Client: Which surface of the target, a conjugal transfer protein, does this nanobody cover? Here are the sequences.

Target: MEDKQILLDNISKVHTTEMGIDRIKKNLKLNTNDVVEFCKNKILDKNCNIYKQGKNWYCEIDNIKITINSYSYTIITAHLIK

Starting nanobody: QVQLQESGGGLVMTGGSLRLSCAVSGRLVEYLTTAWFRQAPGKEREFVSGMVWFDGTTYSADSVKDRFTISRDKTKNTVYLQMNSLKPEDTAVYYCAAILGSSLRRLPKPEEYDYWGQGTQVTVSS

Structure prediction before any mutation:
Amino acid sequence: MEDKQILLDNISKVHTTEMGIDRIKKNLKLNTNDVVEFCKNKILDKNCNIYKQGKNWYCEIDNIKITINSYSYTIITAHLIK
Amino acid sequence: QVQLQESGGGLVMTGGSLRLSCAVSGRLVEYLTTAWFRQAPGKEREFVSGMVWFDGTTYSADSVKDRFTISRDKTKNTVYLQMNSLKPEDTAVYYCAAILGSSLRRLPKPEEYDYWGQGTQVTVSS
């Protein structure tokens, strides 16, 4: 509860790098360059399973796994789960 | 944190048109999926049309997809339902509903939506 809510309360801080944008777009086969907004929409969905392991948040929904550094709110990567 | 207010209902003759509005306010409204539901007396609430705000993707029930169009005005944070060729069976209370997220659901159940307006009455007479 507290860990998940911390990410949700701070969703506006979520971002990624230029290389992260390219990697996430390729990995998820997205048609948009707004990959951060796409990920935020997934994270905010109540069906998204959000948990913290080590220094990272992991957010799983729709066969997508999003990995976010919990200190910087940087999306490290996102990929399809099978 | 999200408030929805419907407007635009009223009495209209068979074959007429009406446009419903749903004003959306609150936090994180750009990440919503919004939908219109309707409920006729003695019947369960049924899905009419919905839209994912992020990318504008829309879904409509087969019974209305040729007559009803959902749209939005981003500057007013307002979702519209244009209803054409109205029939007496379209008579119902129309509800705007919303949920955070971008999951695409063709025919979502009302229980999946967390935010609801108060409804607006649409009456189609002969």
């Amino acid at each position: 509860m507290e860990d998940k809510q911390i990410l949700l309360d701070n969703i506006s801080k979520v971002h990624t790098t230029e290389m992260g944008i390219d990697r996430i777009k390729k990995n998820l086969k997205l048609n948009t360059n707004d990959v951060v907004e796409f990920c935020k929409n997934k994270i905010l969905d109540k069906n998204c399973n959000i948990y913290k392991q080590g220094k990272n948040w992991y957010c799983e929904i729709d066969n997508i796994k999003i990995t976010i550094n919990s200190y910087s709110y940087t999306i490290i990567t996102a990929h399809l789960i099978k | 944190q999200v408030q929805l207010q419907e407007s635009g209902g009223g009495l209209v003759m068979t074959g007429g048109s009406l446009r419903l509005s749903c004003a959306v306010s609150g936090r994180l409204v750009e990440y919503l999926t919004t939908a219109w539901f309707r409920q006729a007396p003695g019947k369960e609430r049924e899905f009419v049309s919905g839209m994912v705000w992020f990318d504008g993707t829309t879904y409509s029930a087969d019974s209305v997809k040729d007559r009803f169009t959902i749209s939005r005005d981003k500057t007013k944070n307002t979702v519209y339902l244009q209803m054409n060729s109205l029939k007496p069976e379209d008579t119902a209370v129309y509800y705007c509903a919303a949920i955070l997220g971008s999951s695409l659901r063709r025919l979502p159940k009302p229980e999946e939506y967390d935010y609801w307006g108060q409804g607006t009455q649409v009456t189609v007479s002969s």

Consultant: It covers a helical stretch carrying the target's Glu37, Phe38, Lys40, Asn41 and Leu44, plus Asp34 and Lys46 in the flanking loops. The binder approaches with Leu28 and Tyr31 from CDR1, Phe54 from CDR2, and several CDR3 residues. Numbering runs sequentially along each chain and follows no antibody scheme. Every structure and binding outcome here is computed, and none is measured.

Client: The first trial mutates the binder with Phe54Trp. Would you keep it or drop it?

Consultant: Either way; predicted binding hardly shifts. Phe54 rests against the target's Asp34, Glu37 and Phe38, and tryptophan keeps those contacts while reaching Asn41. There seems to be room for a larger ring but no reward for it, so the starting design stays.

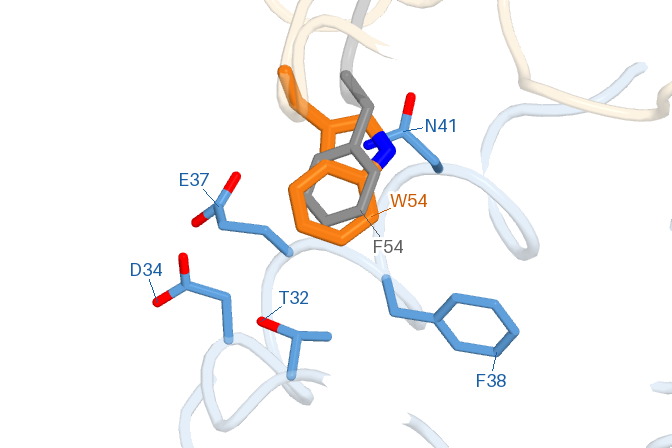
Phe54Trp beside target Asp34, Glu37, Phe38 and Asn41, with the old side chain gray, the new one orange and target residues blue. Dashes in these pictures mark polar contacts in a single prediction; the description keeps to bonds found in a majority of the models.

Client: What are Tyr31Lys and Arg105Leu together likely to do to binding?

Consultant: Likely diminish it greatly. Tyr31 hydrogen-bonds to the target's Glu37 and lies against Lys40, Asn41 and Leu44, while Arg105 in CDR3 has no stable contact. The mutant cannot be placed reliably on the target. Losing the well-embedded ring is the natural suspect, though the mutations are not separated.

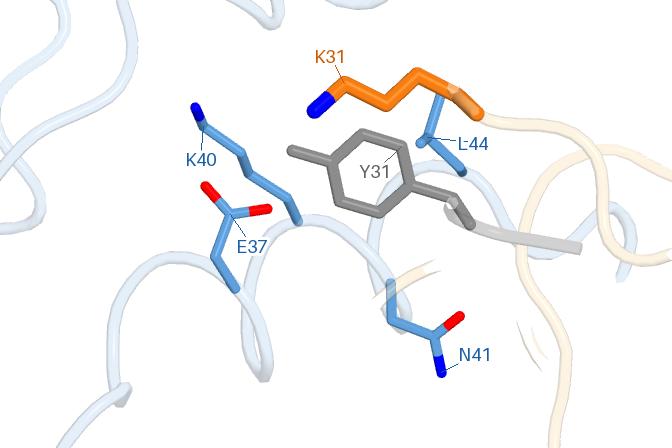
Tyr31Lys with target Glu37, Lys40, Asn41 and Leu44.

Client: Does Asp114Asn, in CDR3, make this a weaker binder?

Consultant: Yes, far weaker by prediction. Asp114 forms a salt bridge with the target's Lys46, and with asparagine no dependable binding arrangement emerges. Asparagine is nearly the same size but neutral, which suggests the negative charge is what counts.

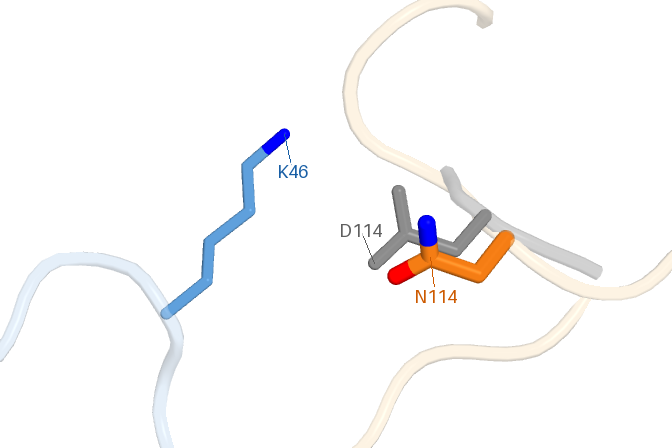
Asp114Asn with target Lys46.

Client: Does Tyr31His with Ile99Val represent an improvement?

Consultant: Yes, a predicted improvement, and it becomes the best design so far. His31 preserves tyrosine's packing and hydrogen bond to the target's Glu37, and adds a backbone-mediated hydrogen bond with Asn41. In CDR3, Val99 gives up isoleucine's contact with Lys46. The gain comes despite the binder's Glu30 now sitting near the like-charged Glu37. The smaller ring may settle better against the helix, but the credit belongs to the pair.

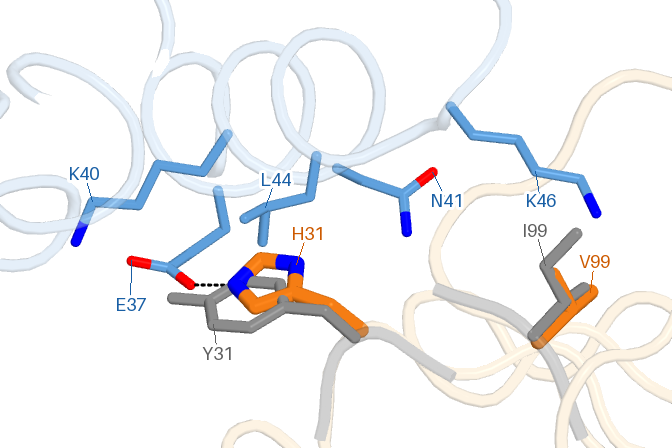
Tyr31His and Ile99Val with target Glu37, Lys40, Asn41, Leu44 and Lys46.

Client: Can I order Phe54Tyr with Gly101Arg without worrying about losing binding?

Consultant: No, binding likely drops. Tyr54 adds contact with the target's Asn41 and a hydrogen bond to the backbone of Phe38. Position 101 in CDR3, which only grazed Asn41 and Asp45 as glycine, now leans on Asn47. Other hydrogen bonds appear too, but His31 loses its hold on Glu37, which may outweigh those additions.

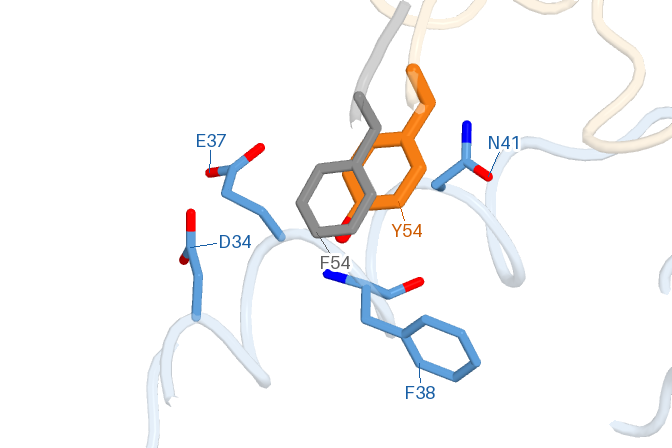
Phe54Tyr with target Asp34, Glu37, Phe38 and Asn41.

Client: Does Gly101Leu with Asp114Gln bind more tightly or more loosely than the best design so far?

Consultant: Much more loosely, the prediction says, and no credible complex forms. Glutamine removes the charge that paired with the target's Lys46, as asparagine did. Leucine also adds bulk where glycine skimmed Asn41 and Asp45, but the lost charge could be explanation enough.

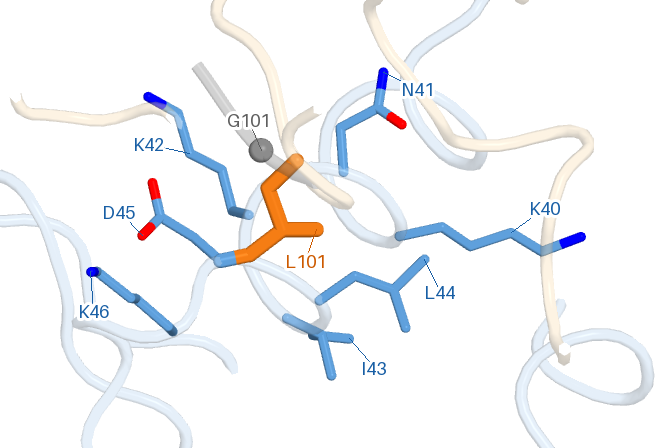
Gly101Leu with the target stretch from Lys40 to Lys46.

Client: Would you keep or drop His31Arg with Leu100Ala?

Consultant: Drop it; predicted binding suffers badly, leaving no trustworthy placement. His31 touched the target's Glu37, Lys40, Asn41 and Leu44, and Leu100 in CDR3 also pressed on Leu44. Arginine could in principle pair with Glu37, but a long, flexible chain may be a poor substitute for a ring, and alanine offers little hydrophobic cover. Either could be responsible.

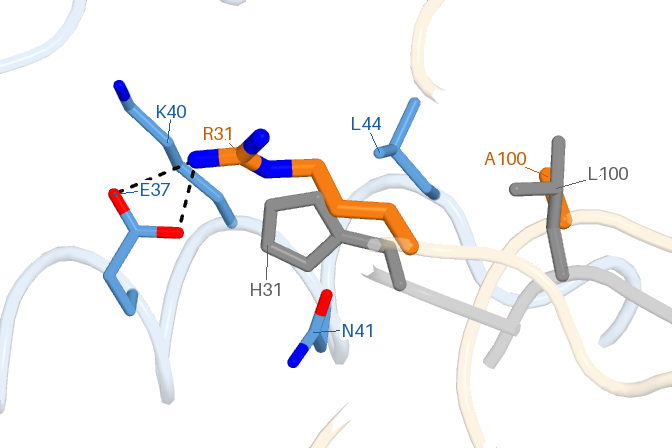
His31Arg and Leu100Ala with target Glu37, Lys40, Asn41 and Leu44.

Client: What is Arg106Leu with Asp114Gly likely to do?

Consultant: Likely weaken binding severely. Arg106 in CDR3 has no lasting contact to lose, whereas glycine at 114 removes the salt bridge to the target's Lys46. Again the binder finds no convincing position, consistent with a need for that charge, although Arg106Leu may contribute.

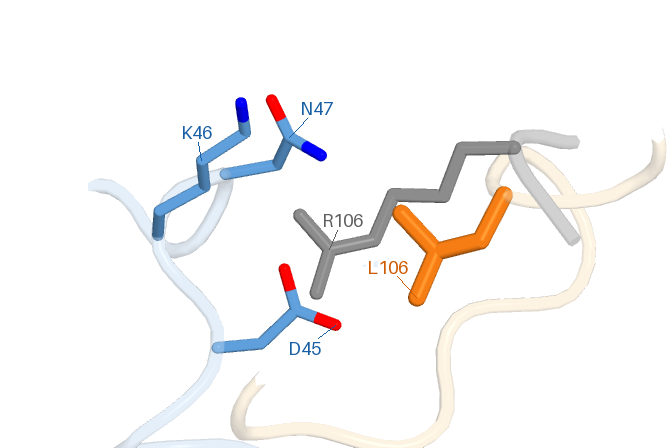
Arg106Leu with target Asp45, Lys46 and Asn47.

Client: Do Arg27Lys and Phe54Gln make it a weaker binder?

Consultant: Yes, weaker in the model. Arg27 in CDR1 brushes the target's Leu8, Asp9 and Ile11, and lysine makes no consistent contact. Gln54 retains Glu37 but loses Phe38, and the binder's Ser102 loses a hydrogen bond to Asn41. Giving up the contact between aromatic rings plausibly accounts for part of the decline.

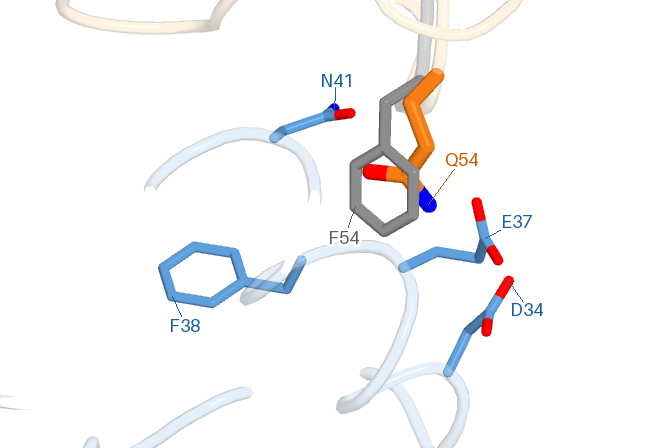
Phe54Gln with target Asp34, Glu37, Phe38 and Asn41.

Client: Is Leu28Tyr with Leu100Pro an improvement?

Consultant: No, a predicted regression. Both leucines sit against the target's Leu44, and so do both replacements. Tyr28 even adds contact with Ile11 and a hydrogen bond to the backbone of Leu8. The contacts don't explain the loss; proline might constrain CDR3 awkwardly, but that is conjecture.

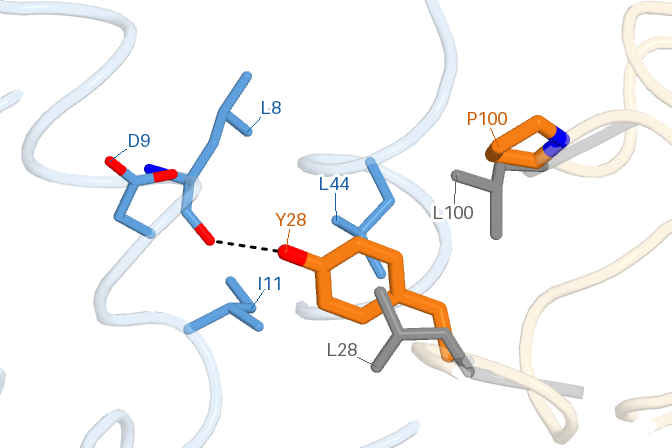
Leu28Tyr and Leu100Pro with target Leu8, Asp9, Ile11 and Leu44.

Client: Can I order His31Tyr with Ser103His and expect binding to hold?

Consultant: No, it is expected to fall. Tyr31 keeps the packing and the bond to the target's Glu37 but lacks the backbone-mediated bond with Asn41. In CDR3, Ser103 had a backbone hydrogen bond with Asp45, while His103 only skims Asp45 and Asn47. Neighboring Ser102 loses its bond with Asp45 too, so histidine may be too bulky for this part of the loop, though the reversal at 31 could share the blame.

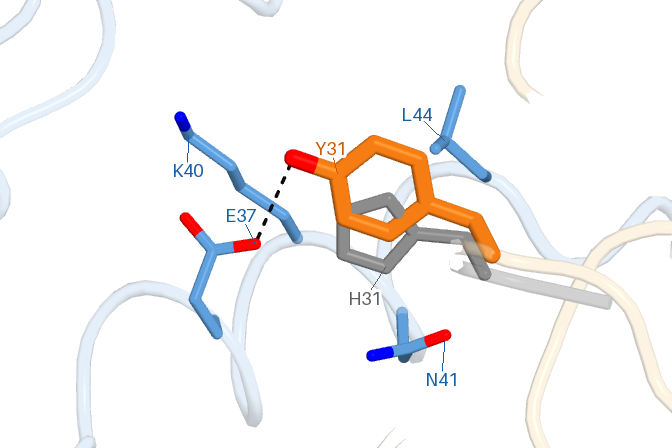
His31Tyr with target Glu37, Lys40, Asn41 and Leu44.

Client: With Arg27Ile, is binding tighter or looser?

Consultant: Far looser, as modelled. Arginine's contact with the target's Leu8, Asp9 and Ile11 is faint, and isoleucine has no persistent contact. The larger changes are nearby: the binder's Leu28 comes off Leu44, and His31 stops packing against Glu37. Ser103 gains a hydrogen bond to the target's Asp62, evidently too little to compensate. Arg27 may help hold CDR1 in shape.

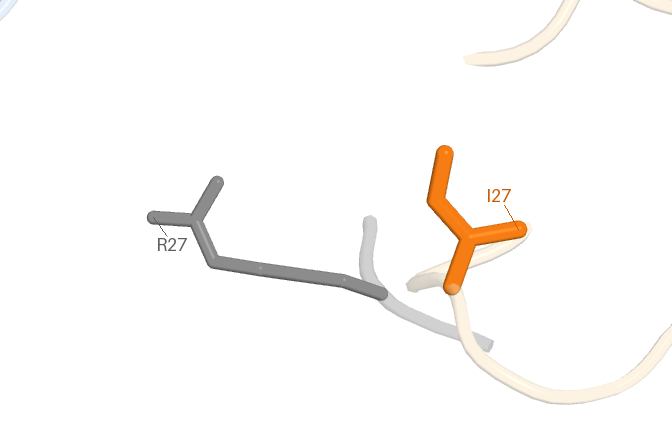
Arg27Ile, with the old binder laid onto the new pose and no target residue close enough to draw.

Client: Keep or drop His31Val?

Consultant: Drop it; computed binding falls steeply, and no reliable complex remains. Valine is short, branched and nonpolar, so it cannot supply histidine's side-chain hydrogen bond to the target's Glu37, and probably cannot span Lys40, Asn41 and Leu44. As a lone mutation, it shows how much the modelled interface depends on this position.

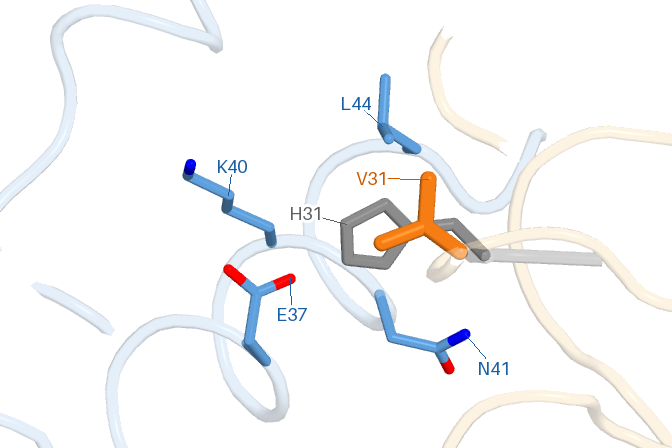
His31Val with target Glu37, Lys40, Asn41 and Leu44.

Client: What are Thr34Val and Ser102Gly likely to do to binding?

Consultant: Likely enhance it, making this the best design so far. The binder's position 34, in CDR1, has no regular target contact before or after. Gly102 surrenders serine's hydrogen bond to the target's Asn41 but keeps the backbone bond with Asp45. Phe54 now reaches Asn41, and His31 bonds to it through side chains instead of backbone. Glycine may let the loop nestle closer, or valine may steady the fold; this trial can't distinguish them.

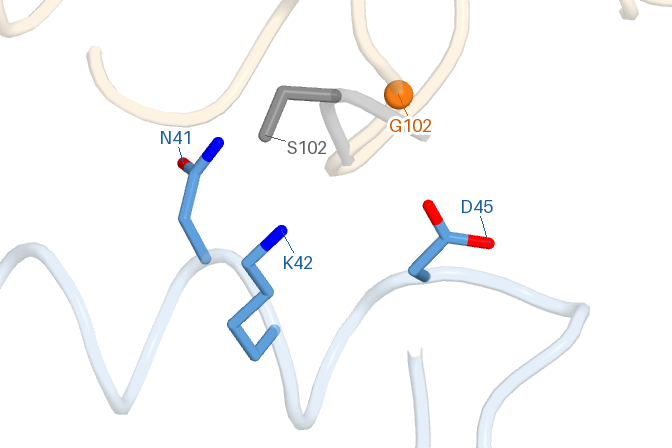
Ser102Gly with target Asn41, Lys42 and Asp45.

Client: Does Pro108Val, in CDR3, weaken the binder?

Consultant: No, it is predicted to be stronger, and it becomes the best design so far. Neither residue holds a contact with the target, so the effect looks indirect. The binder's Ser103 gains side-chain and backbone hydrogen bonds with Asn41, His31 returns to its backbone-mediated bond there, and Glu112 loses a backbone bond with Lys46. Removing proline's constraint may let CDR3 fit the helix better.

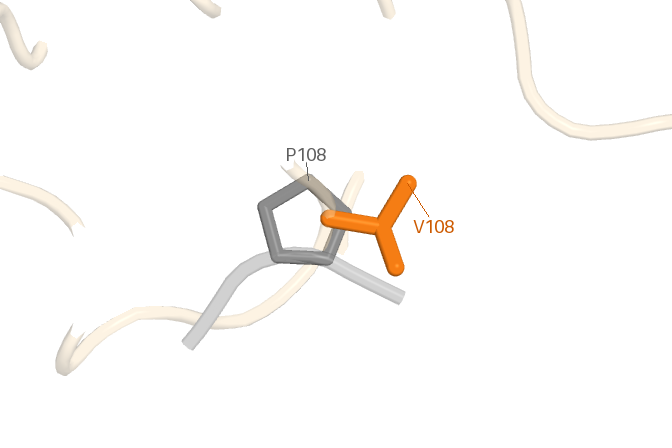
Pro108Val, with no target residue close enough to draw.

Client: Does Leu28Asp with Phe54Leu improve binding?

Consultant: No, the prediction is a step back. Asp28 loses leucine's contact with the target's Leu44, as one might expect of a charge beside a hydrophobic side chain. Leu54 still touches Glu37 and Asn41 but misses Phe38. Each mutation removes a nonpolar contact, and their shares of the loss are unknown.

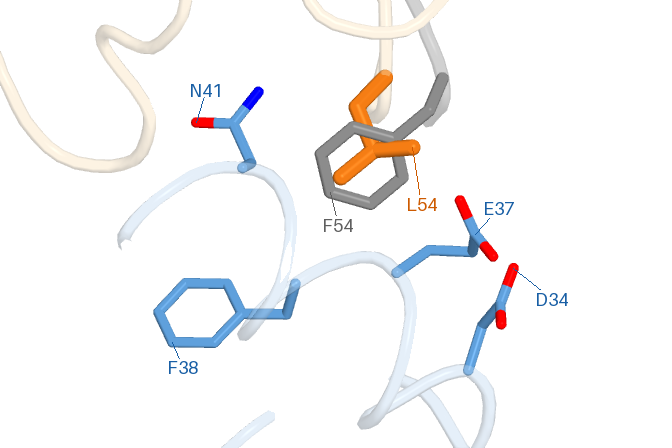
Phe54Leu with target Asp34, Glu37, Phe38 and Asn41.

Client: Can I order Phe54Gly with Leu100Tyr without risking binding?

Consultant: No, binding likely drops sharply. Glycine abandons Phe54's contacts with the target's Glu37, Phe38 and Asn41. Tyr100 still meets Leu44, but the binder shifts, and His31 and Ser103 lose their hydrogen bonds with Asn41. The missing ring, the added bulk at 100, or both may displace it.

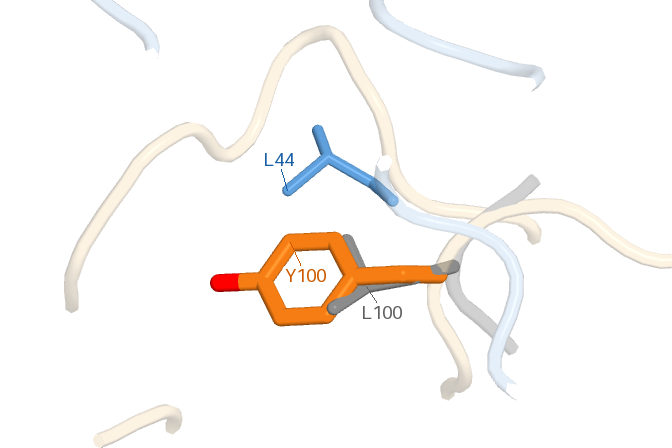
Leu100Tyr with target Leu44.

Client: Which design comes out best overall?

Consultant: The one carrying Tyr31His, Thr34Val, Ile99Val, Ser102Gly and Pro108Val. Its modelled interface is confident, and its predicted binding is far better than the starting nanobody's.

Final design: QVQLQESGGGLVMTGGSLRLSCAVSGRLVEHLTVAWFRQAPGKEREFVSGMVWFDGTTYSADSVKDRFTISRDKTKNTVYLQMNSLKPEDTAVYYCAAVLGGSLRRLVKPEEYDYWGQGTQVTVSS

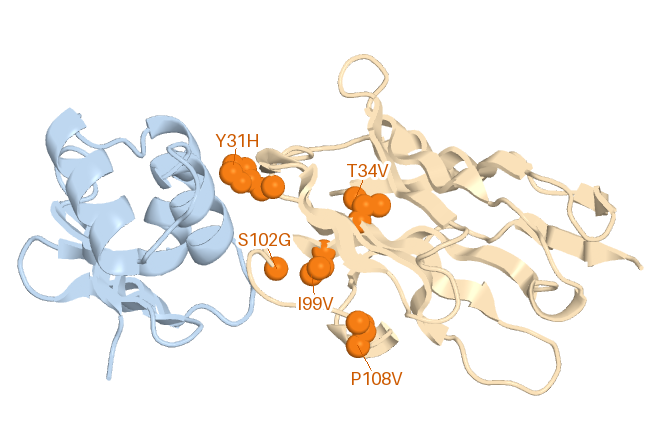
The whole final complex, with the target pale blue, the binder pale orange and side chains that differ from the start as orange spheres.

Client: So what does this target want from a binder?

Consultant: The predictions favor a ring that can hydrogen-bond at binder position 31, lying along the target's helix and engaging Glu37; the best design uses histidine. They favor a negative charge at 114 facing Lys46, an aromatic ring at 54 against Phe38, where phenylalanine and tryptophan do about equally well, and leucines at 28 and 100 covering Leu44.

In CDR3, they favor small residues at 102 and 103, which hydrogen-bond with the target's Asn41, Lys42 and Asp45, and valine over proline at 108. In the final model, the binder's Leu104 also rests on Phe38, and Arg105 forms salt bridges with Asp45 and Asp62 despite lying near the positively charged Lys42.

Avoid neutralizing Asp114, putting valine at 31, or replacing Arg27 with isoleucine, each predicted to be very costly on its own. Lysine or arginine at 31, nonaromatic residues at 54, bulk at 101 or 103, and replacements for leucines 28 and 100 also look unfavorable, though that evidence comes only from paired mutations.